Biochemist: The target is a dienelactone hydrolase domain-containing protein from Agaricomycetes, and the binder is a nanobody.

Target sequence: MRKNIKHTWSGYCFGAPFVMDLCAAGSVVAGALAHPAFIDESHFEKLEGPLLLSCPEDDFTFPHAARRRAEDIMVSRKCTYYFQVFSGVKHGFAVRGDPDIETERWAKEESARGIKEWFDRFTA

Starting nanobody: QVQLVETGGGLVQAGGSLRLSCAASGNIDSFLGMGWYRQAPGKQRELVAAIYRDDSLEYADSVQGRFTISRDNAKNAVYLQMNSLTPEDTAVYFCNARRHRDDYGLSVEEYWGQGTQVTVSS

Here is the predicted structure of the unmutated complex.
């Protein structure tokens, strides 16, 4: 029997639309994004199932105003979500964060921990 | 209006190398980044590599260590150096660019090139 494991993409800007599409189709039990790029309002309007967003404070691909708009949509639709925003880090932090810089190390590790715990919550 | 033009595709033997080029013309203000996708017959189009405005890079796992994306800002061009090619790399390779259309940054406008064929023979 094939093992039915659900994953998320973290650390990929370009992978975010794919995860959002999987959520909208009901193909995952939970999704998670890290420093997401190339997503738009329709992704949040179609969102089904739980979504974690792990975001740096400063991200030209998903800036502050986009984060606020995305949350507004998810609140109005009563989505199940978890929105992390890490100060002092930038786009790519979840993959390319420098482990020798305390702020970057902590944010990278906390992002990974949060995603694991999110998936554990919905796969137990 | 934006045009993306790919060059550099062709036929190569396994183990060989190719270098793809993509030049952007037209209104390129506010591009977030440029990249390469590929599509083999009967398969979904997949990301290969991307380079963003802040010089951060992303690679598909299947090409990590073999392919290198780079950019020439003066020419508004990106390049994909493909080394150690295998028949599984055979596909049409497309140049892609993306930008935000709105002030909030929650809308995406995409541009695609026509594609260039890469064929890797065994």
């Amino acid at each position: 029997m094939r093992k039915n494991i659900k994953h998320t993409w973290s650390g990929y800007c370009f992978g975010a639309p794919f995860v959002m599409d999987l959520c909208a189709a009901g193909s995952v039990v939970a999704g998670a994004l890290a420093h997401p790029a190339f997503i738009d309002e329709s992704h949040f309007e179609k969102l089904e199932g739980p979504l974690l967003l792990s975001c740096p404070e400063d991200d030209f691909t998903f800036p502050h105003a986009a984060r606020r708009r995305a949350e507004d949509i998810m609140v109005s639709r009563k989505c199940t979500y978890y929105f992390q925003v890490f100060s002092g880090v930038k786009h790519g932090f979840a993959v390319r964060g420098d482990p020798d810089i305390e702020t970057e190390r902590w944010a990278k590790e906390e992002s990974a921990r949060g995603i694991k715990e999110w998936f554990d919550r919905f796969t137990a | 209006q934006v045009q993306l033009v790919e060059t550099g595709g062709g036929l190569v033997q396994a183990g060989g190398s190719l270098r793809l080029s993509c030049a952007a013309s037209g209104n390129i203000d506010s591009f977030l980044g440029m990249g390469w996708y590929r599509q083999a017959p009967g398969k979904q189009r997949e990301l290969v590599a991307a380079i963003y405005r802040d010089d951060s890079l992303e690679y598909a796992d299947s090409v990590q260590g073999r392919f290198t994306i780079s950019r020439d800002n003066a020419k508004n061009a990106v390049y994909l150096q493909m080394n150690s090619l295998t028949p599984e790399d055979t596909a049409v390779y497309f140049c892609n660019a993306r930008r935000h259309r709105d002030d909030y940054g929650l809308s995406v406008e995409e541009y695609w090139g026509q594609g260039t064929q890469v064929t890797v023979s065994s």

How does the starting design sit?

Structural biologist: Every structure here, and every gain, loss or tie, is computed rather than measured. Numbering is sequential along each chain, with no antibody scheme.

The nanobody's Leu32 in CDR1, framework Leu47, and Tyr52, Arg53, Asp54 and Glu58 in CDR2 together cover target loops bearing Cys13, Phe14, Phe38 and Phe60. In CDR3, Arg98 and Val108 meet target Phe38, and His100 hydrogen-bonds to the backbone of target Thr61. The binder's Tyr104 and Leu106 form backbone hydrogen bonds with target Ala66 and Glu41, respectively, and Leu106 nestles among target residues including Ile39, Phe44, Phe62 and Ala70.

Biochemist: True or false: Y104I makes the nanobody a weaker binder.

Structural biologist: False, it is predicted to become stronger. Isoleucine keeps the tyrosine's contact with target Ala65 and its backbone bond to Ala66, and also reaches Arg69 on the same helix. The compact, branched side chain may fit that surface better. This design becomes the incumbent, the best so far, on which changes are made.

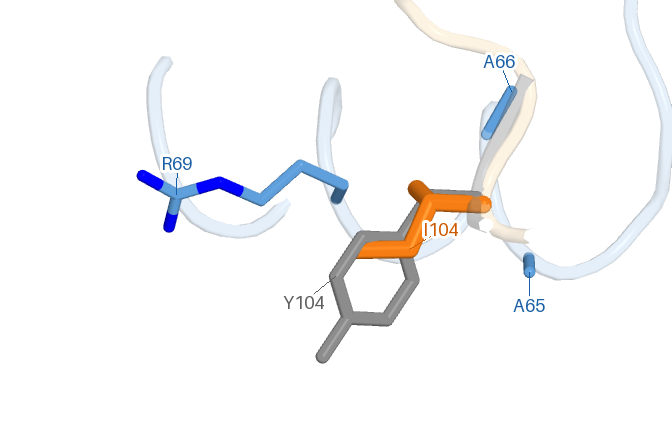
Y104I beside target Ala65, Ala66 and Arg69, with the old side chain gray, the new one orange and target residues blue. Throughout, dashed lines are the polar contacts of just the one model drawn; a bond that most other predictions lack is treated as absent in the text.

Biochemist: G105S: good idea or bad idea for binding?

Structural biologist: Bad idea; predicted binding drops sharply. The binder's Gly105, in CDR3, only grazes target Ile39, Thr61, Pro63 and Ala66. Serine meets target Ala65, but despite some gains elsewhere, Ile104 loses its backbone bond, and the incumbent's salt bridge from binder Asp54 to target Arg96 disappears. Even a small side chain seems to displace the loop.

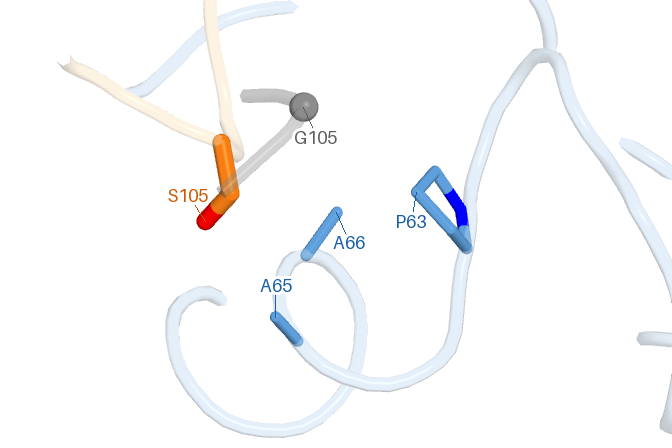
G105S with target Pro63, Ala65 and Ala66.

Biochemist: Does the G105M variant hold onto the target as well as the incumbent?

Structural biologist: No, it is expected to hold far less well. With methionine replacing glycine, the nanobody has no reliable placement, so there are no contacts to interpret. Lack of room is a plausible cause.

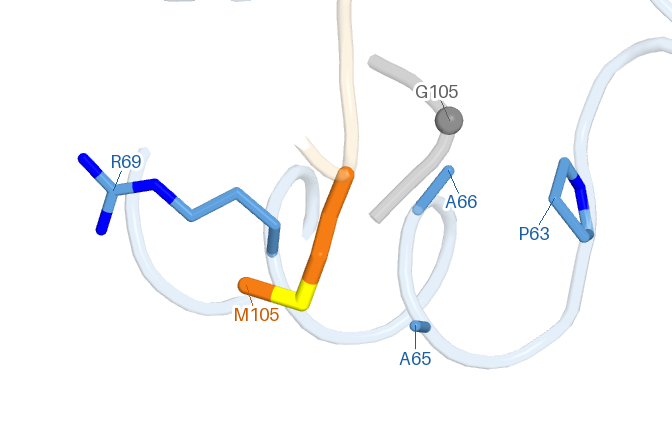
G105M with target Pro63, Ala65, Ala66 and Arg69.

Biochemist: Predict the consequence of D54T for target engagement.

Structural biologist: Weaker engagement is expected. Threonine at this CDR2 position still rests on target Phe60, but being uncharged, it cannot replace the aspartate's salt bridge to Arg96. That probably explains the loss, and Asp54 stays.

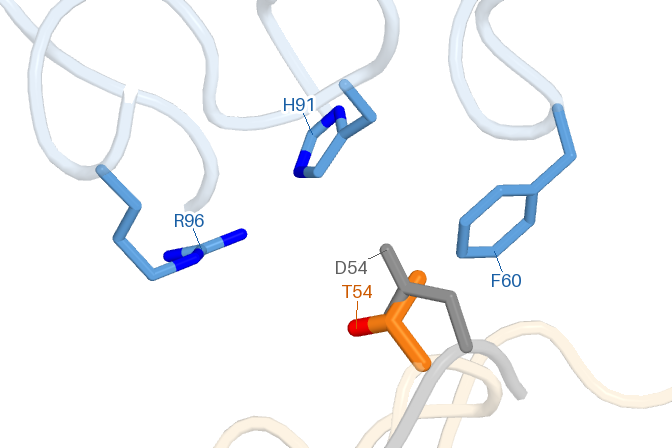
D54T with target Phe60, His91 and Arg96.

Biochemist: Categorise G105W: affinity-enhancing, affinity-reducing or affinity-neutral.

Structural biologist: Strongly affinity-reducing, by prediction, and no trustworthy arrangement emerges. Since serine, methionine and tryptophan all fare badly, I infer that this spot needs glycine's tiny size or its unusual backbone freedom.

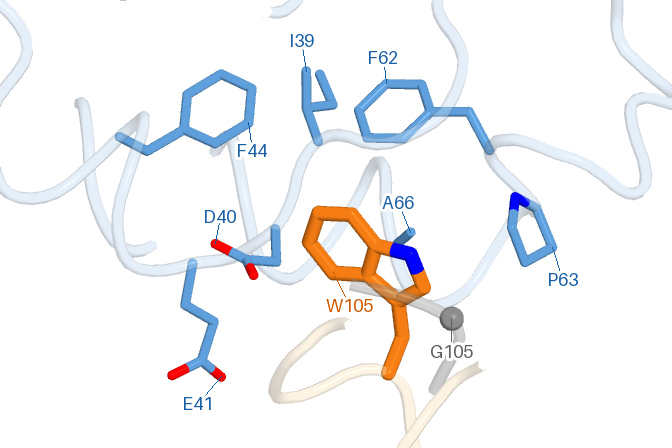
G105W with target residues including Ile39, Phe44, Phe62 and Pro63.

Biochemist: True or false: Y52L weakens binding.

Structural biologist: False, modelled binding strengthens. In the incumbent, this CDR2 tyrosine lies against target Cys13 and Phe38. Leucine touches Phe14, Phe38 and Phe60, suggesting a better match to that oily, aromatic patch. Binder Ala50 also takes over from Leu47 against target Phe14, and binder Ser56 gains a hydrogen bond to target Arg96. The new incumbent carries Y104I and Y52L.

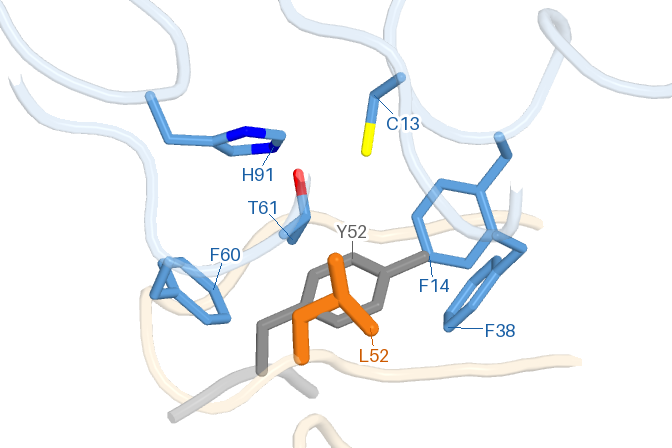
Y52L with target residues including Cys13, Phe14, Phe38 and Phe60.

Biochemist: L52V, D54Q and S56R together: good idea or bad?

Structural biologist: Bad idea; computed binding falls steeply. Valine no longer reaches target Phe38, and glutamine gives up both Phe60 and the Arg96 salt bridge. The new arginine bonds to the backbone of target His91, but puts positive charge beside Arg96, where serine offers a hydrogen bond. Any of these CDR2 changes could contribute, and none is kept.

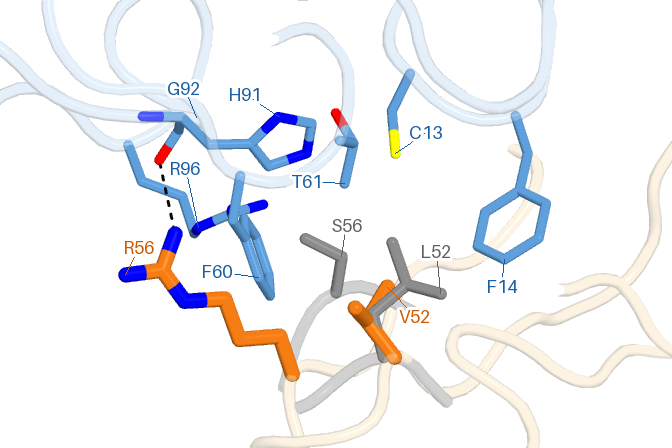
L52V and S56R with target residues including Phe14, Phe60, His91 and Arg96.

Biochemist: Does the G33A variant hold on as well as before?

Structural biologist: Yes, about as well in the prediction. Alanine gives this CDR1 position a contact with target Phe38 that glycine lacks. Meanwhile binder Ser56 loses its bond to target Arg96, and binder His100 switches from the backbone of target Thr61 to that of Phe60. The effects may cancel, and the incumbent stands.

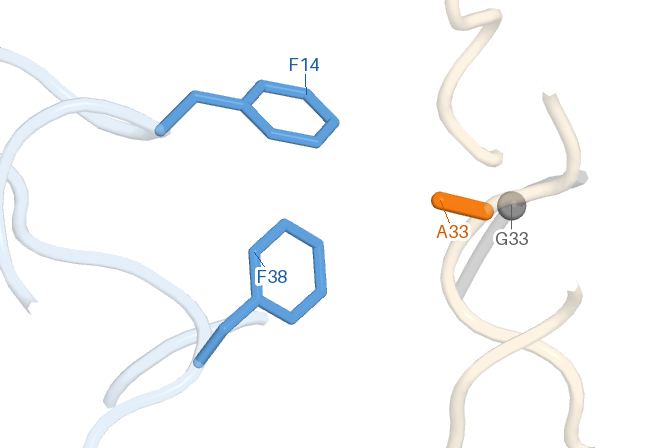
G33A with target Phe14 and Phe38.

Biochemist: What do you predict I104M does to engagement?

Structural biologist: Much weaker engagement is expected. Methionine retains target Ala65 but loses Arg69 and the backbone bond to Ala66. Nearby, binder Leu106 pulls away from target Ile39, Asp40 and Phe44. The long, flexible side chain may unsettle a loop arrangement that both tyrosine and isoleucine support. Ile104 stays.

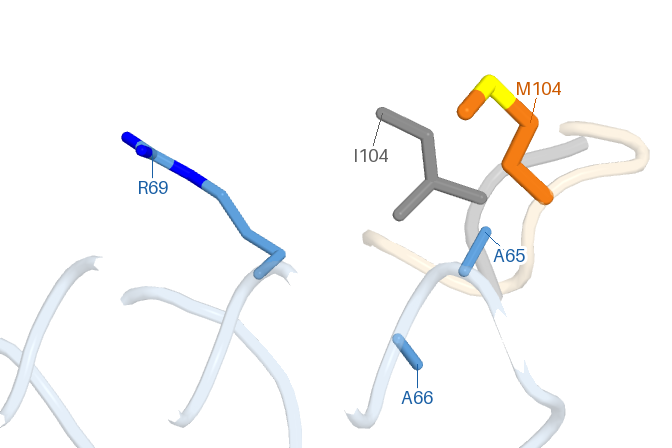
I104M with target Ala65, Ala66 and Arg69.

Biochemist: Is R98V affinity-enhancing, reducing or neutral?

Structural biologist: Affinity-reducing, as computed. At the base of CDR3, valine touches target Phe38 as arginine does, and binder Leu52 even gains target His91. The contacts don't explain the decline, and the change is dropped.

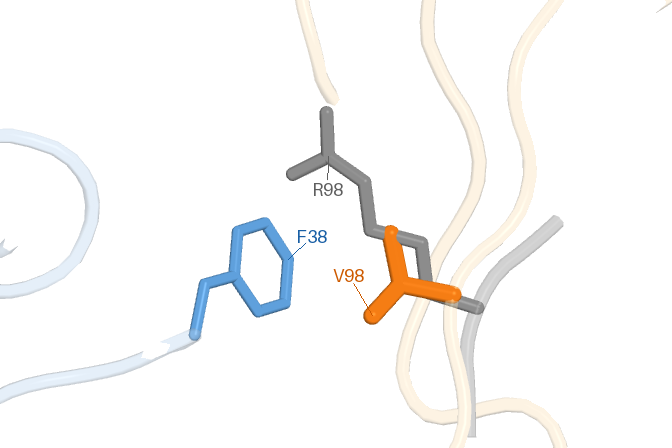
R98V with target Phe38.

Biochemist: True or false: combining G33A, Y59N and R98K makes a weaker binder.

Structural biologist: False, the prediction is a stronger one. Ala33 adds a contact with target Phe38, Lys98 preserves the arginine's contact there, and CDR2 position 59 has no stable contact before or after. Binder Leu47 regains target Phe14, Val108 picks up target Ile39, and His100 shifts its bond to the backbone of target Phe60. Against that, Leu52 leaves target Phe38 and Ser56 loses its bond to target Arg96.

G33A alone is about neutral, so no single change can take the credit. All three enter the incumbent.

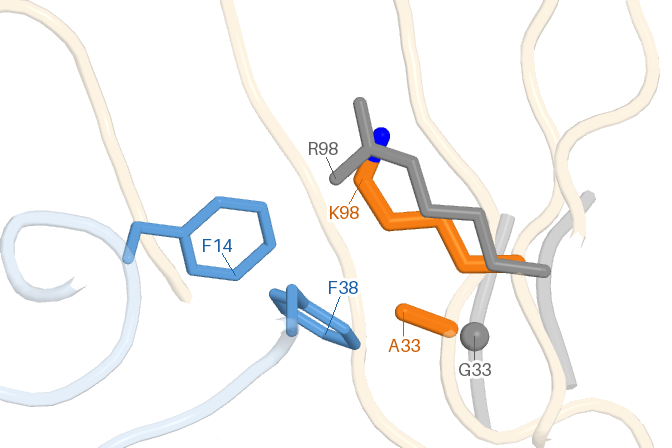
R98K and G33A with target Phe14 and Phe38.

Biochemist: Is L32P a good or bad idea for binding?

Structural biologist: A bad one; predicted binding drops. Proline touches target Phe38 and Phe60 as leucine does, but its constrained backbone may reshape CDR1 and shift its neighbours. New contacts form around target Cys13 and Phe14, while the binder loses the Asp54 salt bridge, the His100 hydrogen bond and Val108's contact with target Ile39.

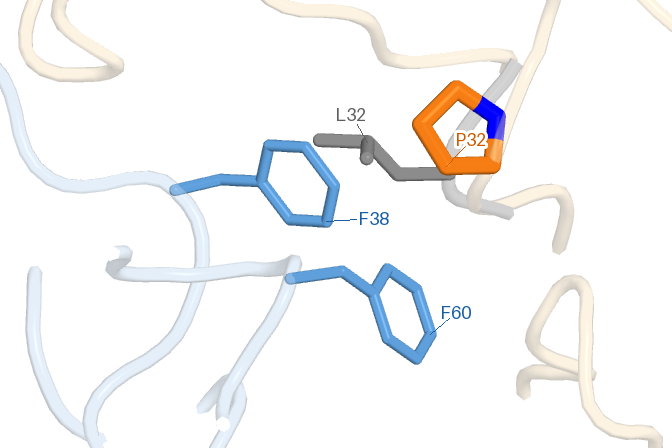
L32P with target Phe38 and Phe60.

Biochemist: With S56R alone, does the nanobody hold on as well?

Structural biologist: No, it is modelled to hold less well. The incumbent's serine only brushes target Arg96. Arginine presses against it, bringing like charges together, and repulsion probably outweighs the added contact. Ser56 stays.

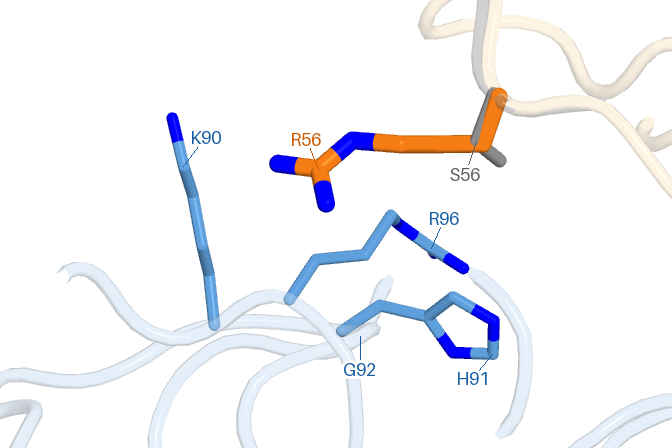
S56R with target Lys90, His91, Gly92 and Arg96.

Biochemist: Predict the consequence of L32F, L52V and R53L together.

Structural biologist: Expect far weaker engagement. Phe32 keeps the leucine's partners and adds target Thr61, but Val52 trades target Phe14 and Phe60 for Thr61 and His91, and Leu53 lacks the arginine's contact with target Phe60. Binder Ala50 also leaves target Phe14. CDR2 seems to slip off the aromatic patch, though the blame can't be assigned to one change.

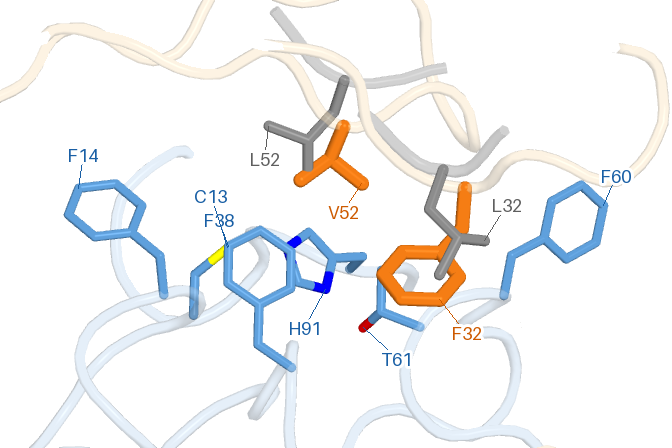
L52V and L32F with target residues including Phe14, Phe38, Phe60 and Thr61.

Biochemist: How would you categorise L52R for affinity?

Structural biologist: Affinity-neutral, by prediction. Arginine keeps target Phe14, exchanges Phe60 for Cys13, and sits near the like charge of Arg96. The binder's Asp54 salt bridge goes, but Ser56 now rests against and hydrogen-bonds to target Arg96, perhaps compensating. Arginine's hydrocarbon stem may also partly stand in for leucine. The incumbent keeps Leu52.

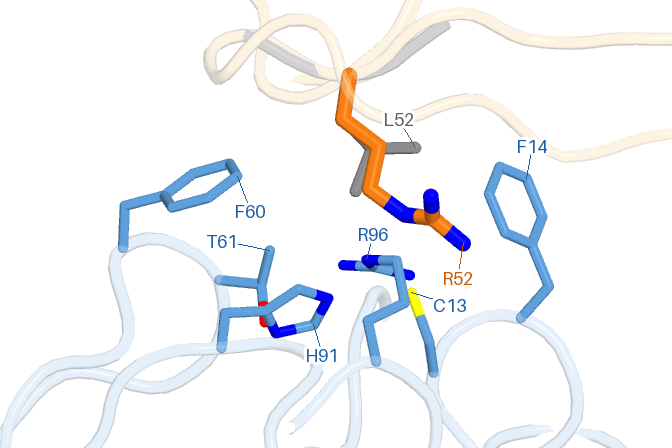
L52R with target residues including Cys13, Phe14, Phe60 and Arg96.

Biochemist: True or false: E109Q weakens binding.

Structural biologist: False; computed binding barely shifts. Neither glutamate nor glutamine at this CDR3 position makes lasting contact with the target, which may be why removing the charge matters little. The incumbent is unchanged.

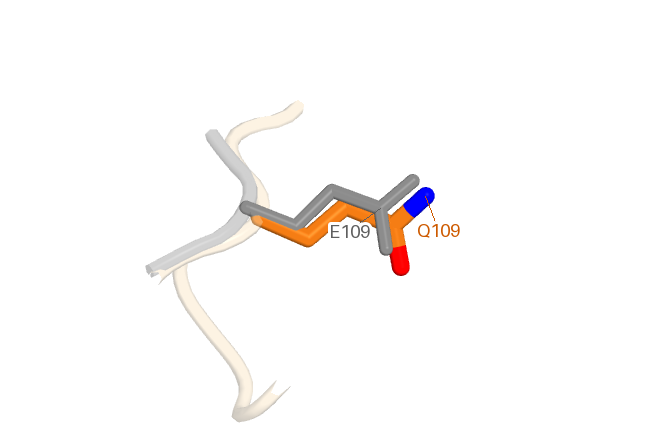
E109Q, with no target residue near enough to draw.

Biochemist: D54Y, E58P and S107K: good idea or bad?

Structural biologist: Bad idea; predicted binding falls a long way. Tyr54 loses target Phe60 and the Arg96 salt bridge, and Pro58 loses target Phe14. In CDR3, Lys107 merely skims the target, much as serine does. Binder Ala50 and Leu52 also leave target Phe14 as Leu57 moves onto it, suggesting that the combination unseats CDR2.

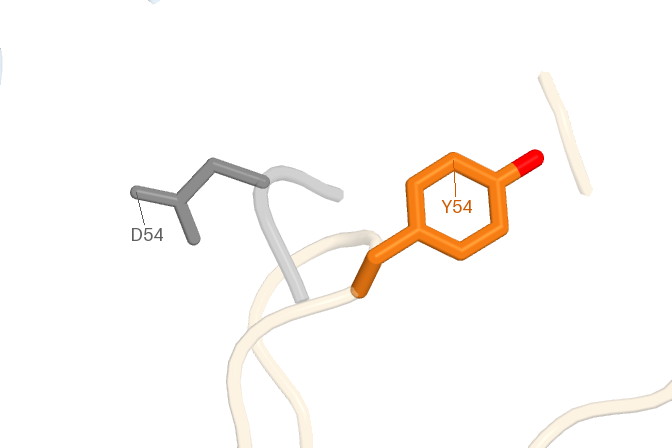
D54Y, with the old binder laid onto the new pose and no target residue near enough to draw.

Biochemist: Does a design with L52R, S107A and V108S hold on as well as the incumbent?

Structural biologist: No, its predicted hold is far weaker. Arg52 exchanges target Phe14 and Phe60 for Cys13 and lies near positive Arg96, while Ala107 stays peripheral. Ser108 keeps target Phe38 but swaps the valine's contact with Ile39 for hydrogen bonds to Asp40. Binder Ala33 moves from target Phe38 to Phe14, and His100 loses its hydrogen bond. As L52R alone is neutral, the cost probably lies in the CDR3 changes or their interplay with it.

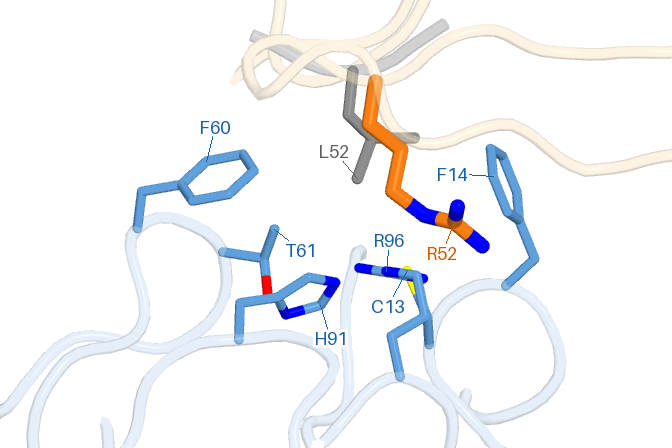
L52R with target residues including Cys13, Phe14, Phe60 and Arg96.

Biochemist: Which design comes out best overall?

Structural biologist: The one carrying G33A, Y52L, Y59N, R98K and Y104I. It is predicted to bind far better than the start, with a confidently modelled interface.

Final nanobody: QVQLVETGGGLVQAGGSLRLSCAASGNIDSFLAMGWYRQAPGKQRELVAAILRDDSLENADSVQGRFTISRDNAKNAVYLQMNSLTPEDTAVYFCNAKRHRDDIGLSVEEYWGQGTQVTVSS

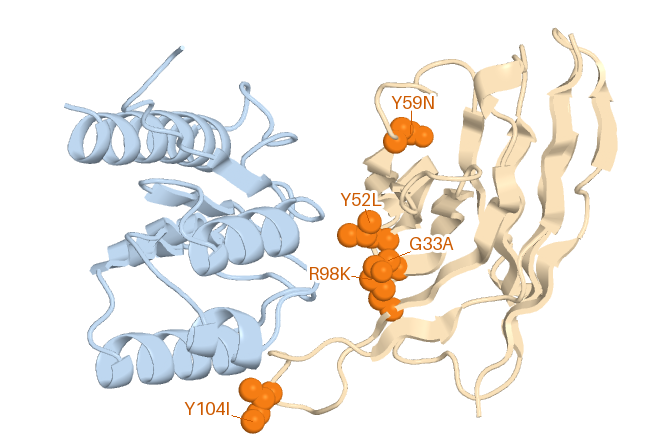
The whole final complex, with the target pale blue, the binder pale orange and side chains that differ from the start as orange spheres.

Biochemist: So what does this target want from a binder?

Structural biologist: The predictions favor nonpolar cover over target Phe14, Phe38 and Phe60. The binder supplies it through Leu32, Ala33, Leu47, Ala50, Leu52 and Val108, supported by Arg53, Glu58 and Lys98. Leucine is preferred to tyrosine at 52, though arginine is tolerated, and 98 appears to suit a long, basic side chain. Near target Arg96, they favor an acidic residue at binder position 54.

In CDR3, they favor isoleucine at 104 and glycine at 105, with Leu106 seated among the target's hydrophobic residues, His100 bonded to the target backbone, and the backbone bonds to target Ala66 and Glu41 intact.

They argue against a side chain at binder position 105, methionine at 104, proline at 32, valine at 98, threonine at 54 and arginine at 56, and against combinations that draw CDR2 off the aromatic patch, even when new contacts appear elsewhere.